# Mutational analysis of a nanobody designed against a SET domain-containing protein

The target was a SET domain-containing protein from Bilateria.

Target sequence: MRSKRRKDERTNPDLVAEESIKKNADLGGFCVDTIPPKGRGVRTEVHRNKGDFLLTYHGELITGEEGNKRELMSVSVFRFFFSFKGKQWCIDSTLEVKSGQFLGRLVNHGKGKEQNCKMKCIEVNKKPYLCLFAQRDIQTGEELLYDYGVSDLPWKSPCQLLTVKSQAV

Starting nanobody (VHH) sequence, numbered consecutively rather than by an antibody scheme: DVQLVESGGGLVQAGGSLRLSCAASGFTFSNYWMYWGRQAPGKGREWVSGIVPSGGLTAYASSVKGRFTISRDNAKNTLYLQMNNLKPEDTALYYCARKSPGPRSPPYWGQGTQVTVSS

Structure prediction before any mutation:
């Protein structure tokens, strides 16, 4: 009864996302945890309802061309390439700007039944933002997982272990 | 199955040249950043050179710039490294690697080909 009334009183998730973007600040109720073998990940500290806005993939918005230049000079696992209105863009989150803030860059990959949120492109003031929304109800303590959209991700194969060793430079 | 198979290594005198090849299979080669790295005995892996998916932009470590040339043939799914004016310090196991555009996607490395430069 109480959870049903809470759902009926929710603010529009797209407006919540837009407000978070304009304030340049995450919502509360998330924490960082170390989750082997993936490294750091993000868990929710509160129950999340299906459709809720969660986090923004915060970073520097650059063109796909500039992203290519940066990737070539220094490999990063924190560059998100995407298309918006027929043009390629990149959000570069390689530099962690404020410790303990802007957690969207730390959300790990999950597919199928493991996936509990989905990345969506939200336009605010004619600029694209990548935002995570709950794809189902997410219980307190659950790790956030979304499908990165790359079908041959290295960490899903034995080669993941070799890649970790090669990054020690 | 994703595979990267390096070839073209061997023994060469200082000042000589070698051309390395990396045959790629099991993925859409033209969608990936490609790199060469190397590892000398008892040392960590060193980045050597990289090339964007289209082939239109390249980069080199300072130690090899002007001597090495990276290129790719997307029709043949093959990456190349032309190595000129080789030095004994270039002796290493040379690896190719691919990197996808997605987040949290570290490079995938091949098995390597040995290059030995005698003085």

All structures and effects on binding were computational predictions, not measurements.

## 1. Binder positions 35 and 103

Histidine in place of Tyr35 and leucine in place of Pro103 gave a predicted poorer binder than the starting design. Tyr35 had hydrogen-bonded to the backbone of target Glu71 and rested against Leu72 and Val75, while Pro103, in CDR3, had met target Phe80 and Tyr148. The mutant could not be placed reliably on the target, and neither mutation was kept.

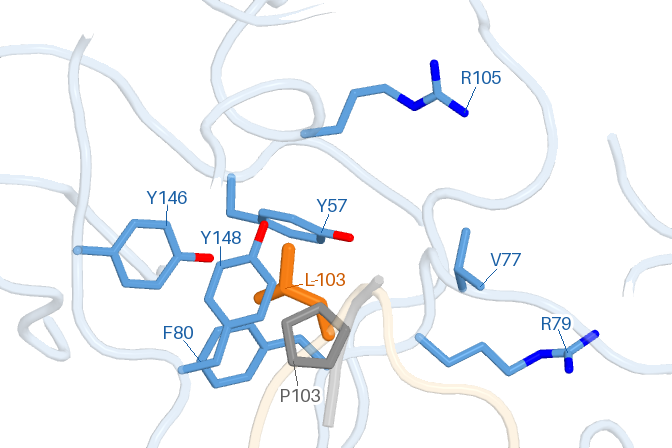
Leucine in place of binder Pro103 near target Phe80 and Tyr148, with the old side chain gray, the new one orange and target residues blue. Throughout, dashed lines are the polar contacts of just the one model drawn; the text counts only contacts that most of the models share.

## 2. Binder positions 51 and 106

With leucine in place of Ile51 and aspartate in place of Pro106, predicted binding was impaired. Ile51 had only grazed target Leu72, whereas Pro106 had lain against target Val77. A charge beside that nonpolar side chain may have been unfavorable, but no dependable complex emerged to show this. The starting design was retained.

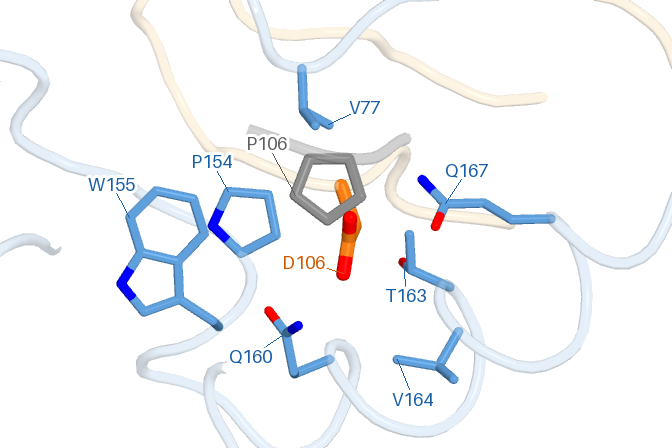
Aspartate in place of binder Pro106, overlaid on the earlier pose near target Val77 and Trp155.

## 3. Binder positions 98 and 104

With histidine in place of Arg98 and valine in place of Arg104, the binder's hold was expected to loosen. In CDR3, Arg98 had formed a salt bridge with target Asp152. Arg104 had lain along target Phe78 and Tyr148, hydrogen-bonding to Asn108 and the backbones of Arg40, Val77 and Leu106. The shorter replacements probably lacked that reach, although the mutant's placement was uncertain. Both were discarded.

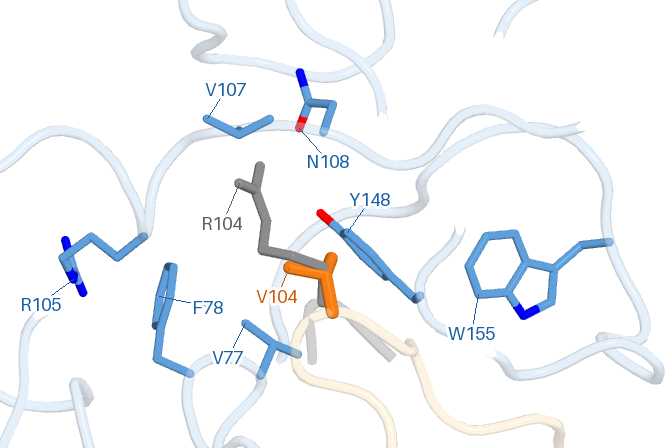
Valine in place of binder Arg104, near target Phe78, Asn108 and Tyr148.

## 4. Binder positions 27, 52, 102 and 104

The binder received histidine in place of Phe27, alanine in place of Val52, glutamate in place of Gly102 and histidine in place of Arg104. The predicted outcome was a decline. Phe27 had made no consistent contact and Gly102 very little, but Val52, in CDR2, had touched Asn68 and Leu72 on the target helix. Trimming it or replacing Arg104 may have removed useful contacts. The mutant had no well-defined binding mode and was dropped.

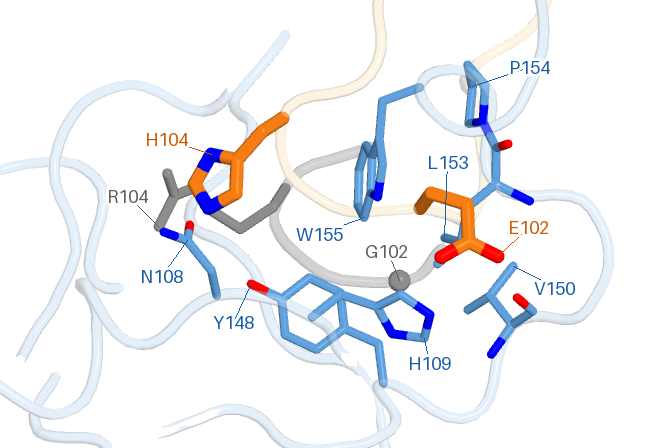
Histidine in place of binder Arg104 and glutamate in place of Gly102, overlaid on the earlier pose near target Asn108, Tyr148 and Val150.

## 5. Binder position 103

Isoleucine in place of Pro103 gave a predicted poorer binder than the starting design, which remained the best design so far. Proline had sat against target Phe80 and Tyr148, and the mutant yielded no trustworthy complex. Since isoleucine is chemically suited to aromatic neighbors, the cost may have come from altering the loop's shape in this sequence.

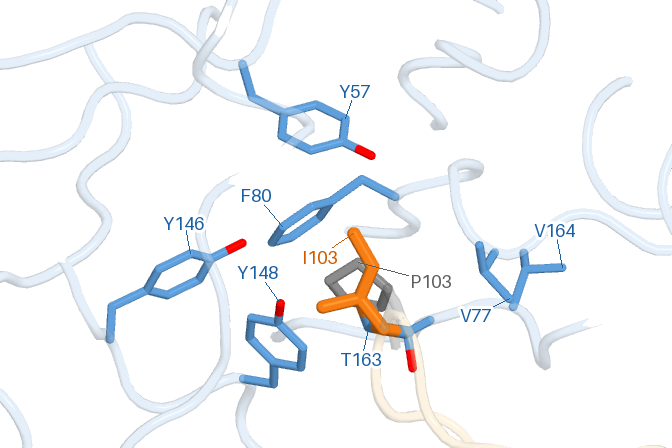
Isoleucine in place of binder Pro103, near target Tyr57, Phe80 and Tyr148.

## 6. Binder positions 33 and 50

The mutant with histidine in place of Trp33 and methionine in place of Gly50 was impaired in computed binding. Trp33, in CDR1, had covered target Asn68, Glu71 and Phe81, and Gly50 had just reached target Leu72. A smaller, more polar ring or crowding by methionine could have been responsible, but the mutant's position was unresolved. Neither mutation was carried forward.

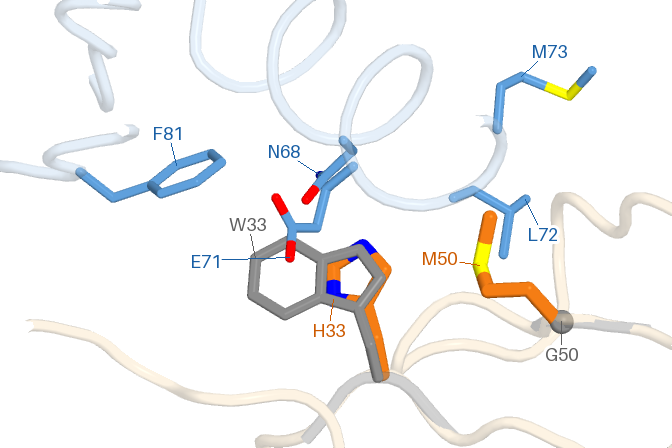
Histidine in place of binder Trp33 and methionine in place of Gly50, overlaid on the earlier pose near target Asn68, Glu71 and Leu72.

## 7. Binder positions 33, 57, 104 and 107

Given glutamine in place of Trp33, isoleucine in place of Leu57, glycine in place of Arg104 and leucine in place of Pro107, the binder's grip was predicted to weaken. Leu57 had contacted target Lys69 and Leu72, and Pro107 target Val75. Losing the aromatic ring of Trp33 from the target helix was a plausible cause, though no mutation was isolated and no reliable structure resulted. The starting design stood.

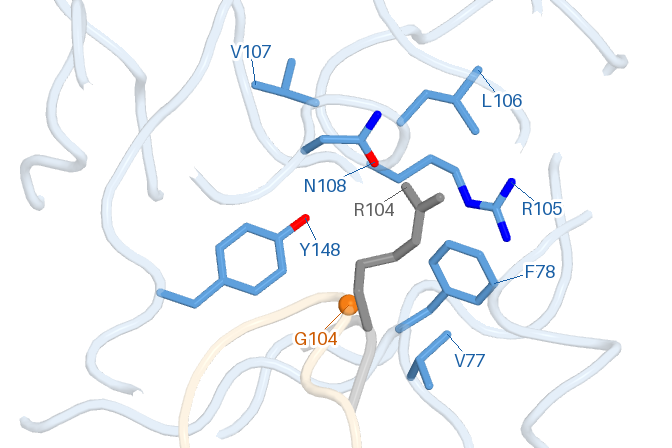
Glycine in place of binder Arg104, near target Val77, Phe78 and Asn108.

## 8. Binder positions 33, 102, 103 and 106

The binder was given phenylalanine in place of Trp33, arginine in place of Gly102, isoleucine in place of Pro103 and glutamate in place of Pro106. The predicted outcome was an improvement, and this mutant became the best design so far.

Ile103 kept proline's contacts with target Phe80 and Tyr148 and added Tyr57 and Phe78, placing a hydrophobic side chain within an aromatic cluster. Phe33 stayed on target Asn68 and Glu71 but exchanged Phe81 for Leu72. Arg102 reached target Gly149, while Glu106 largely withdrew from target Val77. Elsewhere, binder Leu57 gained target Asn68, and binder Arg104 traded a hydrogen bond to the backbone of target Arg40 for one to that of Arg105. Because Ile103 alone had been unfavorable, any benefit from it apparently depended on the accompanying mutations.

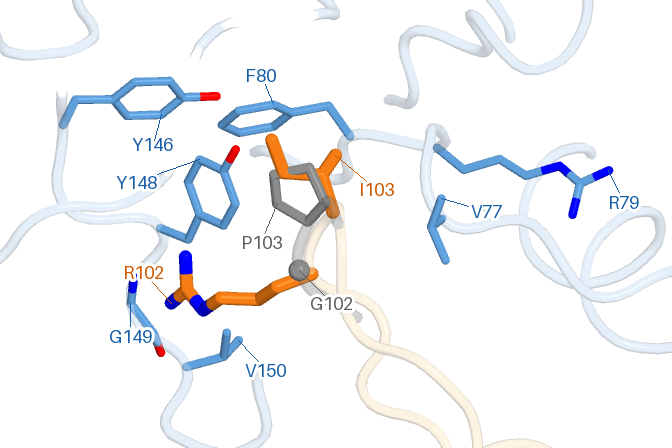
Isoleucine in place of binder Pro103 and arginine in place of Gly102, near target Phe80, Tyr148 and Gly149.

## 9. Binder position 103

Tyrosine in place of Ile103 gave a predicted poorer binder than the best design so far. Tyrosine retained the aromatic neighbors, added target Arg105 and Tyr146, and hydrogen-bonded to the backbones of target Arg105 and Leu106. The binder also moved, suggesting that accommodating the larger ring cost more than the added contacts returned. Isoleucine was kept.

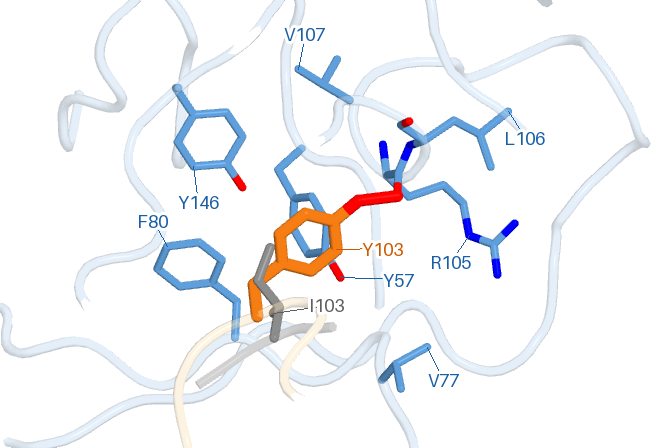
Tyrosine in place of binder Ile103, near target Tyr57, Arg105, Leu106 and Tyr146.

## 10. Binder positions 33, 52, 57 and 100

With glutamine in place of Phe33, isoleucine in place of both Val52 and Leu57, and glycine in place of Ser100, predicted binding was severely impaired. Phe33, Val52 and Leu57 had converged on target Asn68 and Leu72, whereas Ser100 had only brushed target Asp152. Reshaping so much of the helix-facing surface probably spoiled its fit. No credible complex was obtained, and the mutant was rejected.

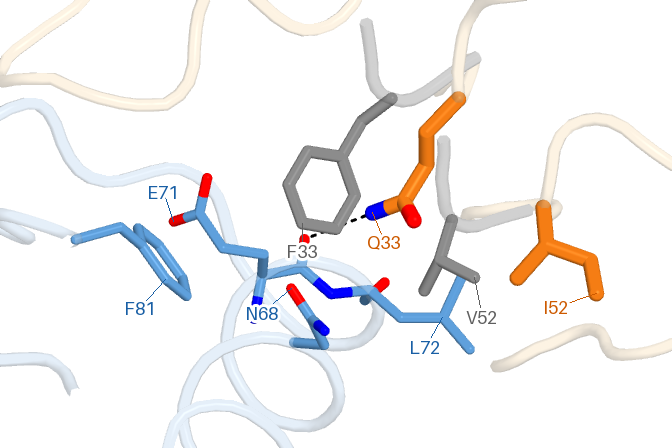
Glutamine in place of binder Phe33 and isoleucine in place of Val52, near target Asn68, Glu71 and Leu72.

## 11. Binder positions 32 and 103

With asparagine in place of Tyr32 and glutamate in place of Ile103, the binder's hold was expected to loosen greatly. Tyr32 had made only marginal contact with target Asp152, while Ile103 had occupied the aromatic cluster. Burying a carboxylate there seemed the likelier penalty, though the mutant's orientation remained uncertain. Neither mutation was retained.

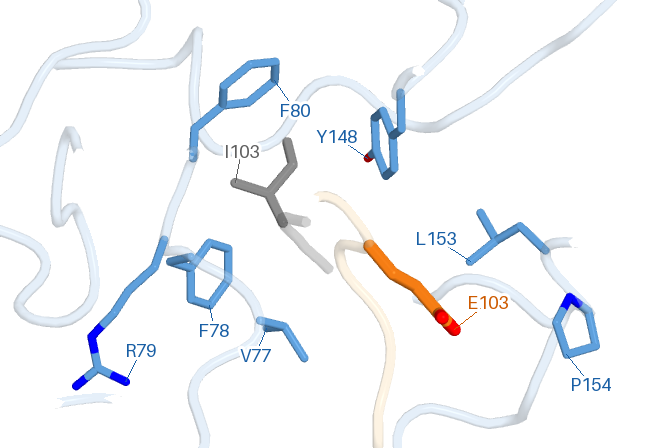
Glutamate in place of binder Ile103, near target Phe78, Phe80 and Tyr148.

## 12. Binder positions 57 and 107

The binder received methionine in place of Leu57 and leucine in place of Pro107. The computed outcome was an improvement, and both were carried forward. Met57, in CDR2, still lay against target Asn68, Lys69 and Leu72, and Leu107, in CDR3, against target Val75. These unchanged partners did not explain the gain, although more flexible nonpolar residues may have fitted them more closely.

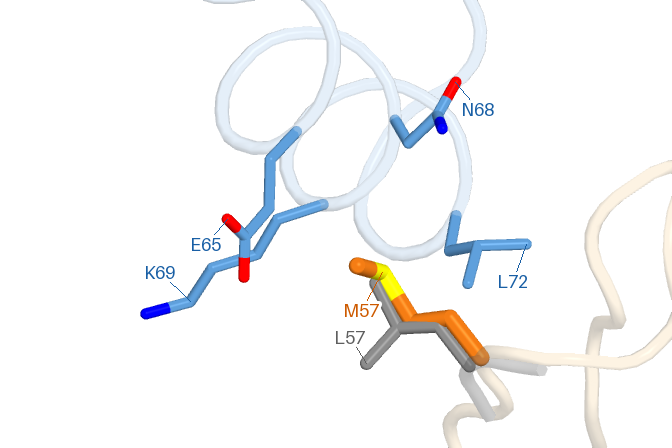
Methionine in place of binder Leu57, near target Asn68, Lys69 and Leu72.

## 13. Binder position 104

Glycine in place of Arg104 gave a predicted better binder than the best design so far and was adopted. Contacts with target Phe78 and Tyr148 disappeared, along with hydrogen bonds to Asn108 and Tyr148. The main-chain hydrogen bond with target Val77 survived, and the binder shifted. Glycine may have let CDR3 settle more comfortably. The earlier unfavorable replacements of Arg104, including glycine, had come with other mutations and in the starting loop, so they had not shown arginine to be essential.

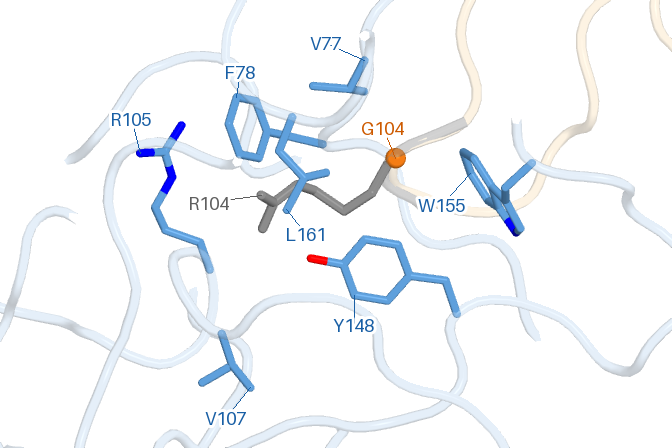
Glycine in place of binder Arg104, near target Val77, Phe78 and Tyr148.

## 14. Binder positions 33, 57, 59 and 105

The mutant with threonine in place of Phe33, aspartate in place of Met57, valine in place of Ala59 and phenylalanine in place of Ser105 was strongly impaired in modelled binding. Phe33, Met57 and Ala59 had surrounded target Leu72, and Ser105 had skimmed target Ser76 and Val77. Small polar or charged side chains probably covered that leucine poorly, though added bulk elsewhere could also have mattered. The mutant had no reliable placement and was discarded.

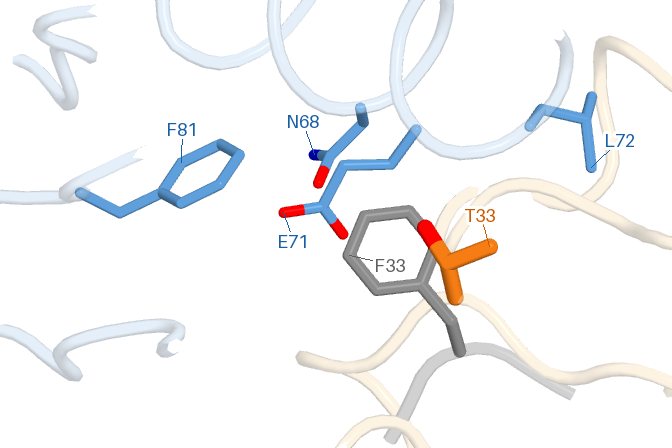
Threonine in place of binder Phe33, near target Asn68, Glu71 and Leu72.

## 15. Binder position 51

With leucine in place of Ile51, the binder's hold was expected to stay about the same. Both isomers made only glancing contact with target Leu72, consistent with a minor role at the interface. This suggested that aspartate at binder position 106 had been the liability in mutant 2, although the background differed. Ile51 was retained.

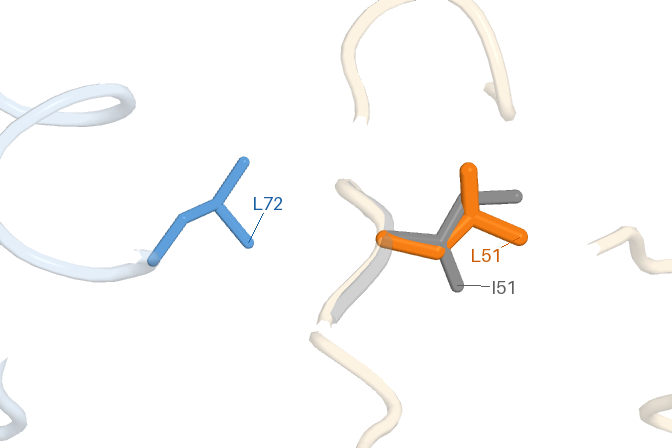
Leucine in place of binder Ile51 near target Leu72, with the old binder overlaid on the new pose.

## 16. Binder positions 57, 102, 103 and 106

The binder was given leucine in place of Met57, glycine in place of Arg102, proline in place of Ile103 and serine in place of Glu106. The predicted outcome was a steep decline, and none was kept. Positions 57 and 106 held their partners, but Gly102 lost target Gly149, Pro103 lost target Tyr57, Arg79 and Tyr146, and the binder moved. This pointed to Arg102 and Ile103 as contributors without separating their effects.

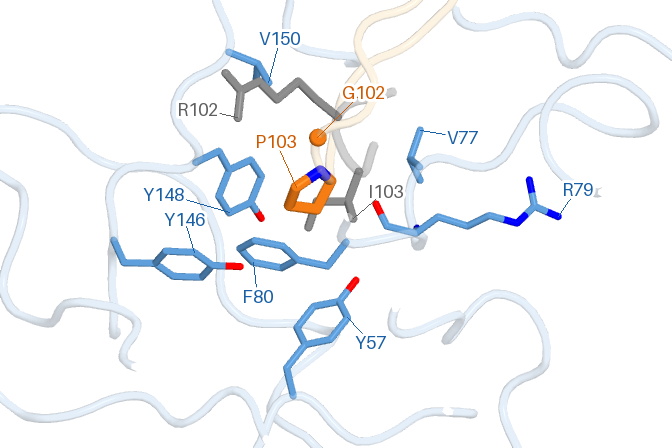
Proline in place of binder Ile103 and glycine in place of Arg102, near target Tyr57, Arg79, Phe80 and Tyr146.

## 17. Binder positions 59, 99, 102 and 105

Lysine in place of Ala59, leucine in place of Lys99, asparagine in place of Arg102 and isoleucine in place of Ser105 gave a binder predicted to be far poorer than the best design so far. Lys99 had formed a salt bridge with target Glu71 and a hydrogen bond to the backbone of Ser76, which a leucine side chain cannot do. Lys59 would also have brought charge near target Leu72. Without a dependable complex the causes could not be separated, and the mutant was dropped.

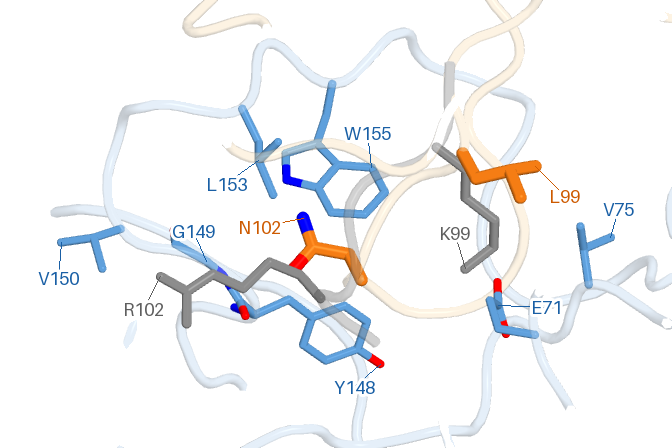
Leucine in place of binder Lys99 and asparagine in place of Arg102, overlaid on the earlier pose near target Glu71, Val75 and Gly149.

## Final design and target preferences

Mutant 13 was the best overall, with a confidently modelled interface and far better predicted binding than the starting design. Its new residues were Phe33, Met57, Arg102, Ile103, Gly104, Glu106 and Leu107.

Final sequence: DVQLVESGGGLVQAGGSLRLSCAASGFTFSNYFMYWGRQAPGKGREWVSGIVPSGGMTAYASSVKGRFTISRDNAKNTLYLQMNNLKPEDTALYYCARKSPRIGSELYWGQGTQVTVSS

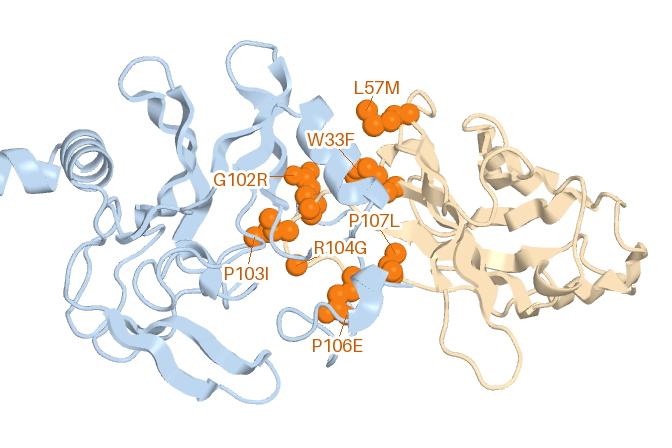
The final complex, with the target pale blue, the binder pale orange and side chains that differ from the start as orange spheres.

On the target helix, the predictions favored a largely nonpolar surface around Leu72, formed by aromatic binder residues Phe33 and Tyr35 with Val52, Met57 and the small Ala59. Nearby, binder Leu107 covered target Val75, while Tyr35 and the positively charged Lys99 supplied polar bonds to target Glu71. None of these positions was mutated alone, so their individual roles were inferred.

At the target's Tyr57, Phe80, Tyr146 and Tyr148 cluster, the predictions favored a medium-sized aliphatic residue, binder Ile103, when accompanied by Phe33, Arg102 and Glu106. In that loop they preferred glycine at position 104, bonded through its backbone to target Val77.

They disfavored tyrosine at binder position 103, despite its extra contacts. They also disfavored combinations that put a charge there, placed polar or charged residues at positions 33, 57 or 59, or removed Lys99.